User: The target is a DUF86 domain-containing protein from Chloroflexota.

Target sequence: MSNEFLDYVEDILDAMEKAEILLDGVTFDELVNDFRINFAVFRALEIVGEATKRLPMTLRDQYPDVPWKEMAGMRDRIIHGYDVVEYKIVWDTIKRRIPIVRPHIQQILEDYEGA

Starting antibody Fv, numbered sequentially along each chain: VH: EVQLQQSGAELVKPGASVKLSCTASGFSFKNNGVHWVKQRPEQGLEWIGRIIHLLGSIKYDPKFQGKATITADTSSNTAYLQLSSLTSEDTAVYYCARRFDFDYWGQGTTLTVSS VL: DIVLTQSQKFMSTSVGDRVSVTCKASQNIEEELAWYQQKPGQSPKALIYSAKFRLSGVPDRFTGSGSGTDFTLTISNVQSEDLAEYFCQQDYSDPLTFGGGTKLEIK

The predicted pose of the binder on its target:
Amino acid sequence: MSNEFLDYVEDILDAMEKAEILLDGVTFDELVNDFRINFAVFRALEIVGEATKRLPMTLRDQYPDVPWKEMAGMRDRIIHGYDVVEYKIVWDTIKRRIPIVRPHIQQILEDYEGA
Amino acid sequence: EVQLQQSGAELVKPGASVKLSCTASGFSFKNNGVHWVKQRPEQGLEWIGRIIHLLGSIKYDPKFQGKATITADTSSNTAYLQLSSLTSEDTAVYYCARRFDFDYWGQGTTLTVSS
Amino acid sequence: DIVLTQSQKFMSTSVGDRVSVTCKASQNIEEELAWYQQKPGQSPKALIYSAKFRLSGVPDRFTGSGSGTDFTLTISNVQSEDLAEYFCQQDYSDPLTFGGGTKLEIK
């Protein structure tokens, strides 16, 4: 019996951790104006969204405190219209929401690997 | 348990240099930013800078350029703040803190610069 | 640099009271303001980020409000353990800066 979805859970966790470190000591103004930062952050958030879509619904149902729908729709949440980026949403997601959610993602790995 | 343990109080003469340390347990400085903050009673808190080993990135407040040097040794899980050409203005408590959200702080190191 | 001004350096209040600590930014920083508490002899502890969002474990009696240039930390039903210095901090523009602090005394 293989838990292949754990690779996607690891990808989510890794991308969340990278998003946090990419904004460490970074001001909002820097996020908006430094493409080396904002391109990397967008990619990290895209990975969160794409990896979430690969997770089985049976797994997601076991962890109802995780905002799976919002994570799966990450690109739509941060991009509006013709590629207009919502930097306030990107900033809030990484600085506020990811720190709250990431421990729950870590718990999934611990639950399935603790056997 | 996450903990930041700082080196002990220092009494040094003007013109000298000092190197303060901050040792982490329960997490790695390899993957977490370490910040340094100066506190003086009349001037409050001042952010000095931070190091992110994973990114090879060190950022300083311009006011501390040339005064402060931040390094880290991942093998000992220790971050350092070196202060040069000490004056009475450098007399302060110095804190290390983890991550963009400063979720954990060391206990502080008192530096006194006196002849 | 963005200057954060906490106009009252000292405040005195009583258990059960409501008190407000103010912070004024020298320019528009939208909502990018955090509040920290430092109890005597301790290191700082974050209370509020993005002007109004309490961190986990912070009592409901701590409320952040404001945007733009004027920000307020309100402590309702003050308790004796709220004896501390309170600092605002912005991460809107480089460099990161703190307010000068407001010391709250409890009678």

All structures and binding outcomes here are predictions, with no measurements behind them.

The first round changes heavy F to D at position 100 and light D to Y at position 94. What happens?

Model: Heavy F100, in CDR-H3, rests against target E20, D24, K95 and P99, with a backbone hydrogen bond to D24. Light D94, in CDR-L3, meets target T27 and E30. The predicted effect is strongly negative. No reliable pose emerges, so neither mutation can be singled out.

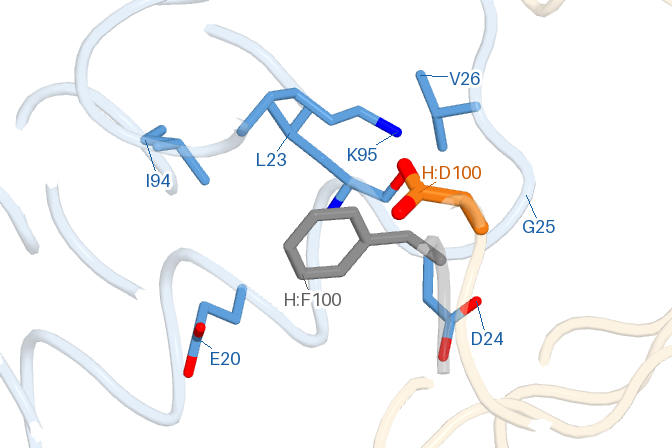
Heavy F to D at position 100, overlaid on the earlier pose near target D24 and K95, with the old side chain gray, the new orange and the target's residues blue. Here and below, any dashes link polar atoms that lie close in one sampled model; the text follows the consensus of the predictions, so the two can differ.

User: What about heavy R to Y at position 50, L to Q at 55 and F to Y at 100, with light Y to F at 92?

Model: In CDR-H2, heavy R50 hydrogen-bonds to the target D24 backbone and heavy L55 grazes target I21. Heavy F100 covers target D24, while light Y92 pairs backbones with target F28 and D29. The variant is predicted to bind far worse. Its placement is uncertain, though losing the arginine's bond may contribute.

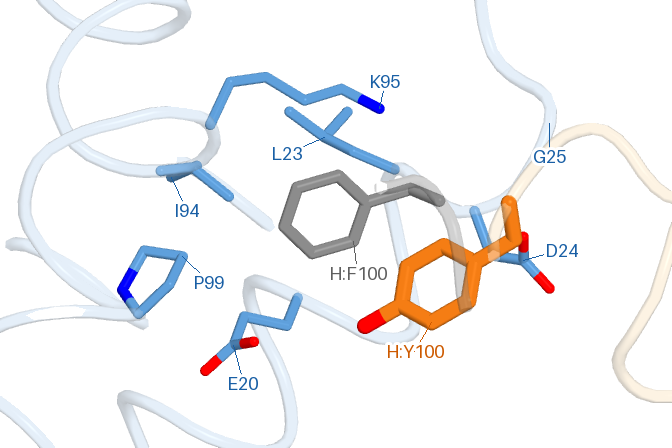
Heavy F to Y at position 100, near target E20, D24 and K95.

User: And heavy L to G at position 55 alone?

Model: Heavy L55 only brushes target I21. The mutation is predicted to impair binding severely, leaving no dependable pose. So small a contact doesn't explain that; glycine may make the loop too flexible.

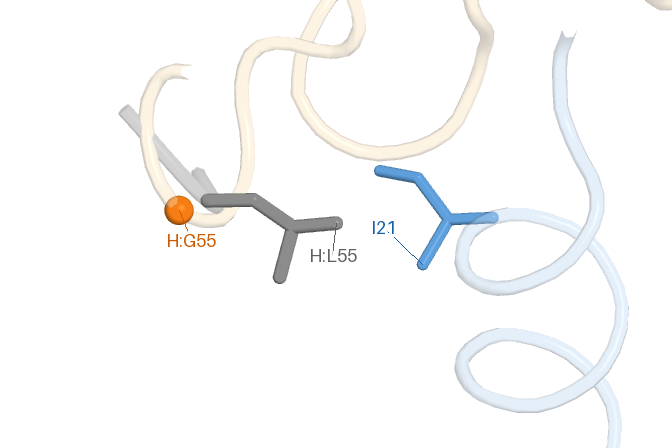
Heavy L to G at position 55, overlaid on the earlier pose beside target I21.

User: How about heavy F to S at position 100 with light D to S at 91?

Model: Heavy F100 spans target E20, D24, K95 and P99. Light D91 leans on target W91 and pairs backbones with target F28. This pair underperforms in silico. Both backbone bonds survive and heavy S100 adds a hydrogen bond to target D24, but the other packing disappears, probably because serine is too short.

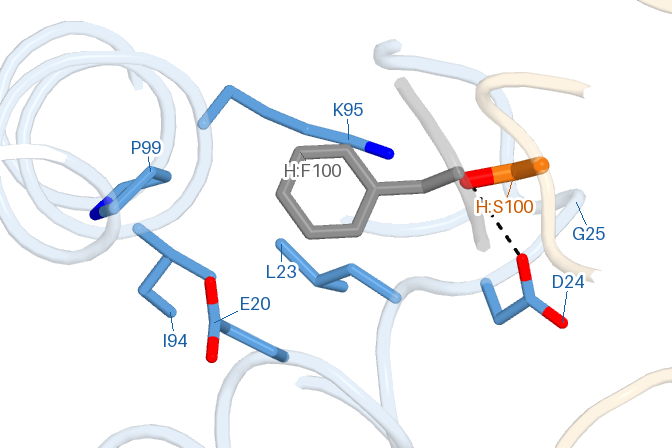
Heavy F to S at position 100, near target D24 and K95.

User: What of light E to Q at position 32 and Y to N at 92?

Model: Light E32, in CDR-L1, forms a salt bridge with target K88 and a hydrogen bond with target W91. Light Y92 lies against target F28. The predicted effect is positive, making this the best design so far. Light Q32 gives up the bridge but holds target W91 and gains F28, while light N92 keeps only its backbone bonds. Neutral glutamine may suit this aromatic patch, although neither mutation is isolated.

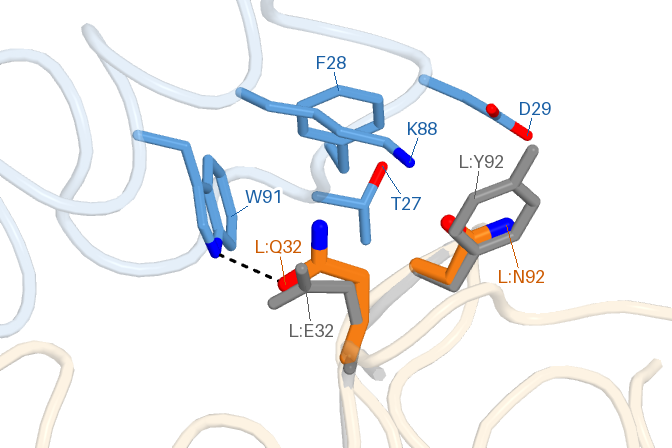
Light E to Q at position 32 and Y to N at 92, near target F28, K88 and W91.

User: What does light D to N at position 94 do on that design?

Model: Light D94 touches target E30, putting two negative charges together. Predicted binding is essentially unchanged, so the mutation is not kept. Asparagine hydrogen-bonds to target E30 and contacts T27, but that apparently friendlier chemistry brings no clear gain.

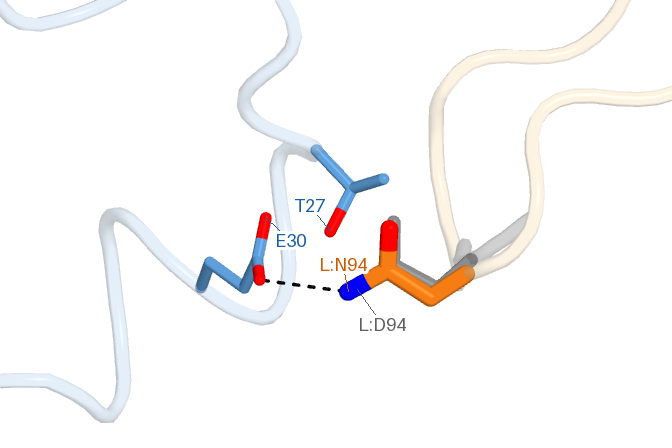
Light D to N at position 94, beside target T27 and E30.

User: Suppose that mutation joins heavy L to V at position 54, light E to L at 30 and light N to Y at 92?

Model: Heavy L54 skims target I21, light E30 forms a salt bridge with target K88, light N92 bonds to the target F28 and D29 backbone, and light D94 adjoins target E30. The combination is predicted to bind more tightly and becomes the best design so far. Heavy V54 settles against target I21, light L30 and Y92 both meet target F28, and light N94 makes little contact. Added hydrophobic packing plausibly outweighs the lost salt bridges, including one from light D91 to target K95.

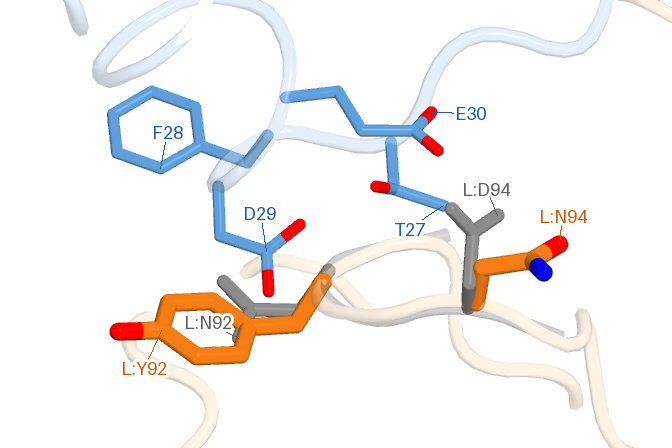
Light N to Y at position 92 and D to N at 94, along target T27 to E30.

User: Next come heavy I to V at position 52, S to E at 57 and F to S at 100, plus light Q to E at 32. How do they fare?

Model: Heavy I52 and F100 both touch target D24, heavy S57 has no lasting partner, and light Q32 sits on target F28 and W91. The variant is predicted to bind more weakly. The pose shifts, heavy V52 and S100 move onto target G25, and heavy H35 and R50 lose their bonds to target D24. Heavy E57 pairs with target R36 but nears target D34, and light E32 nears target D92. Lost anchoring and charge repulsion may both matter.

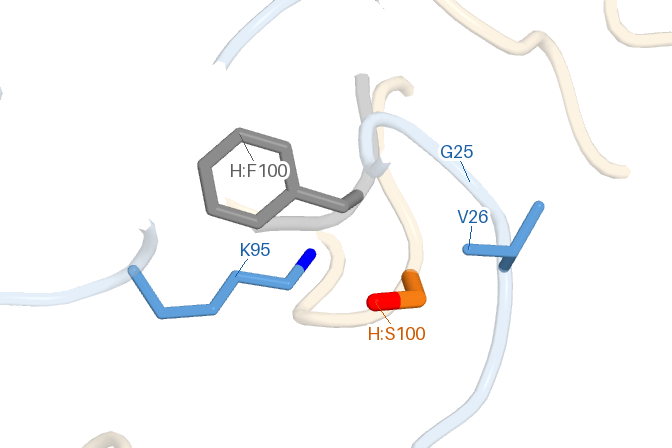
Heavy F to S at position 100, with the old binder overlaid on the new pose near target G25 and V26.

User: What about heavy G to R at position 33 and K to R at 59, with light F to Y at 53 and S to D at 93?

Model: Heavy G33 has a backbone bond to target D24, and heavy K59 holds target G25 and E30. Light F53 rests on target R96, and light S93 hydrogen-bonds to target D29. The set underperforms badly in silico, with no trustworthy pose. Arginine may not fit in the glycine's place, and aspartate could repel target D29.

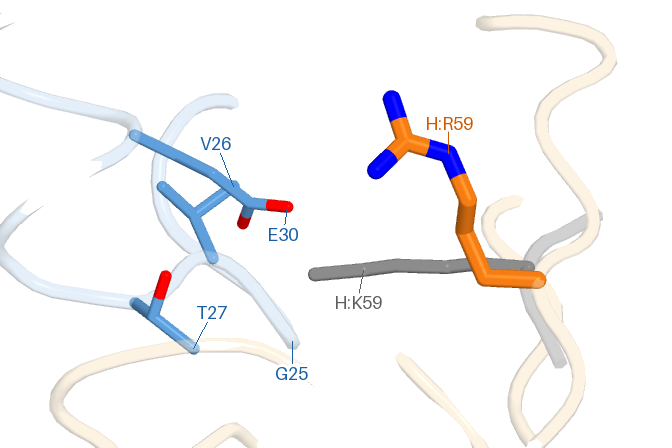
Heavy K to R at position 59, overlaid on the earlier pose near target G25 and E30.

User: And heavy R to Y at position 99 with light L to F at 30?

Model: Heavy R99 forms a salt bridge with target E20, though close to target R102. Light L30 touches target F28. The predicted effect is negative. Heavy Y99 lies on target D24, which loses its bonds to heavy H35 and R50, and light F30 turns to target V84 and K88. The rings may disturb both anchoring sites.

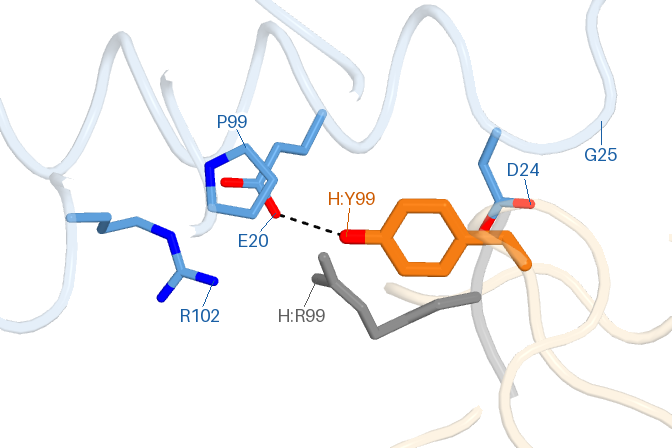
Heavy R to Y at position 99, near target E20, D24 and R102.

User: What if heavy I to V at position 52 and F to S at 100 accompany light Q to E at 32 and S to A at 93?

Model: Heavy I52 and F100 contact target D24, light Q32 meets target F28 and W91, and light S93 bonds to target D29. This is predicted to bind worse. The pose slides again, and new salt bridges, light E32 to target R96 and heavy R50 to target E30, apparently cannot replace the hydrogen bonds lost at target D24 and D29.

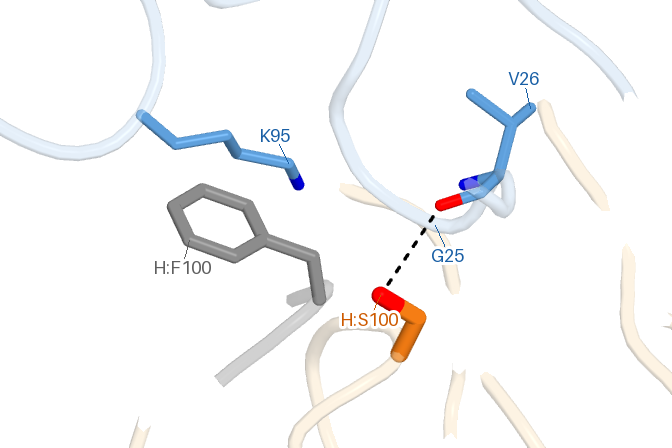
Heavy F to S at position 100, with the old binder overlaid on the new pose near target G25, V26 and K95.

User: How do heavy R to D at position 50 and light L to V at 30 compare?

Model: Heavy R50 bonds to the target D24 backbone, and light L30 lies against target F28. The pair is predicted to impair binding. Heavy D50 scarcely reaches target G25, and light V30 only grazes target F28. Both seem too short, and aspartate cannot donate the arginine's hydrogen bond.

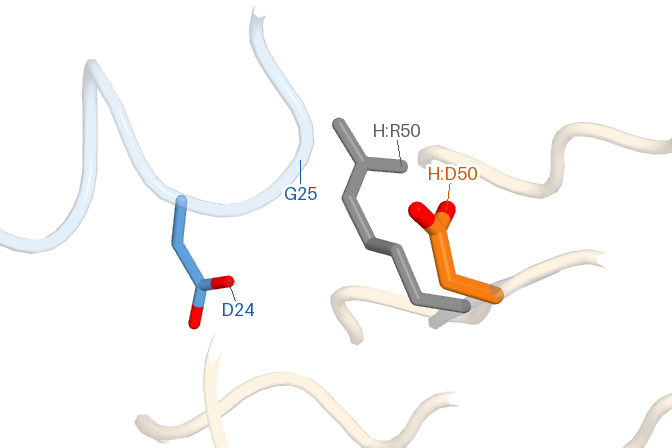
Heavy R to D at position 50, beside target D24 and G25.

User: What about heavy F to L at position 100, with light Q to T at 32, Y to H at 92 and L to I at 96?

Model: Heavy F100 touches target E20, D24 and K95. Light Q32 and Y92 share target F28, and light L96 brushes target T27. The predicted effect is neutral, so the best design so far stands. The replacements preserve much the same packing, which probably explains it. Light T32 lacks glutamine's hydrogen bond to target W91, while light N94 gains one to target E30.

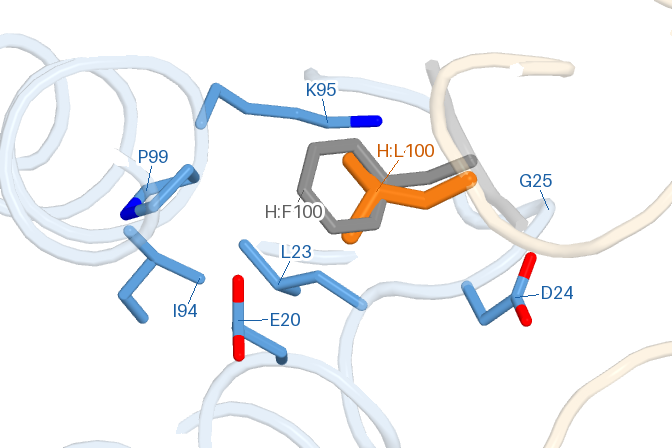
Heavy F to L at position 100, near target E20, D24 and K95.

User: And heavy R to K at position 50 and K to R at 59, with light S to Q at 93 and N to Y at 94?

Model: Heavy R50 and K59 bond to the target backbone at D24 and G25. Light S93 bonds to target D29, and light N94 skims target T27, D29 and E30. The variant is predicted to bind far more weakly, with no credible pose. Heavy R59 and light Y94 each appear in an earlier collapse, suggesting little room for bulk here, though neither is tested alone.

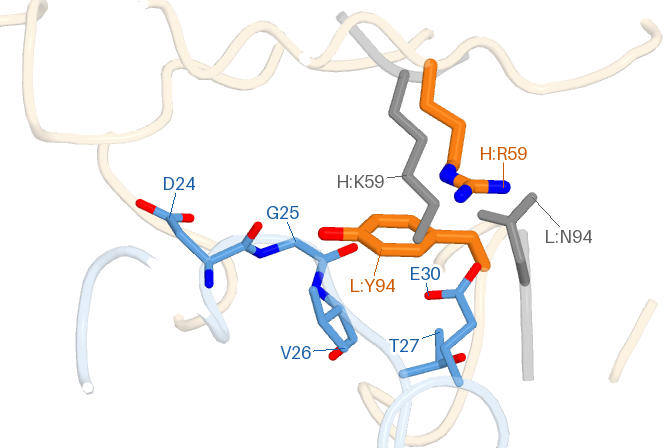
Light N to Y at position 94 and heavy K to R at 59, overlaid on the earlier pose near target G25, T27 and E30.

User: What does heavy F to D at position 100 do by itself?

Model: Heavy F100 lies across target E20, D24 and K95. The mutation is predicted to improve binding and is kept. Heavy D100 retains the backbone bond to target D24, adds a hydrogen bond to the target G25 backbone and forms a salt bridge with target K95. These likely outweigh the nearby charge of target D24 and its lost contacts with heavy G33 and I52. The first round's collapse may therefore reflect light Y94 or the different background.

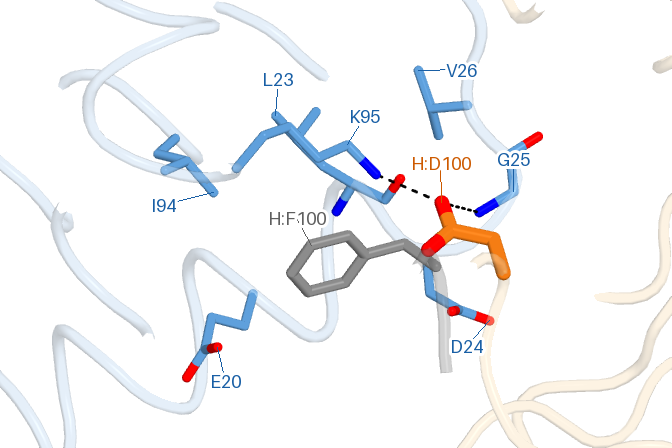
Heavy F to D at position 100, near target D24, G25 and K95.

User: Which design is best overall, and what does this target want?

Model: That latest one, predicted to bind far better than the start, with a confidently modelled interface. It carries heavy V54 and D100 and light L30, Q32 and N94.

Its sequence: VH: EVQLQQSGAELVKPGASVKLSCTASGFSFKNNGVHWVKQRPEQGLEWIGRIIHVLGSIKYDPKFQGKATITADTSSNTAYLQLSSLTSEDTAVYYCARRDDFDYWGQGTTLTVSS VL: DIVLTQSQKFMSTSVGDRVSVTCKASQNILEQLAWYQQKPGQSPKALIYSAKFRLSGVPDRFTGSGSGTDFTLTISNVQSEDLAEYFCQQDYSNPLTFGGGTKLEIK

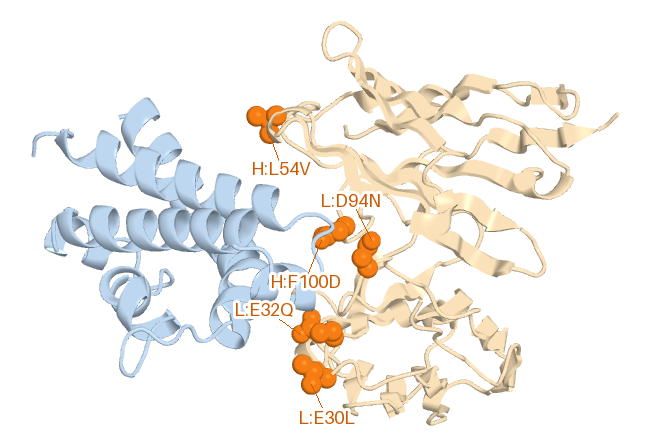
The whole final complex, with the target pale blue, the binder pale orange and side chains that differ from the start as orange spheres.

The predictions favor a polar grip on the target loop around D24 and G25, with hydrogen bonds from heavy H35, R50 and K59. At heavy 100 they prefer an aspartate that reaches target K95, while phenylalanine or leucine is workable. They also favor hydrophobic heavy V54 and L55 on target I21, and uncharged light L30, Q32 and Y92 around target F28. Backbone bonds from light 91 and 92 and a hydrogen bond from light S93 secure target F28 and D29.

They disfavor glycine at heavy 55 most clearly. From combined mutations only, they also argue against replacing heavy R50, serine at heavy 100, extra bulk at heavy 59 or light 94, and trading the hydrogen bonds to target D24 for salt bridges elsewhere.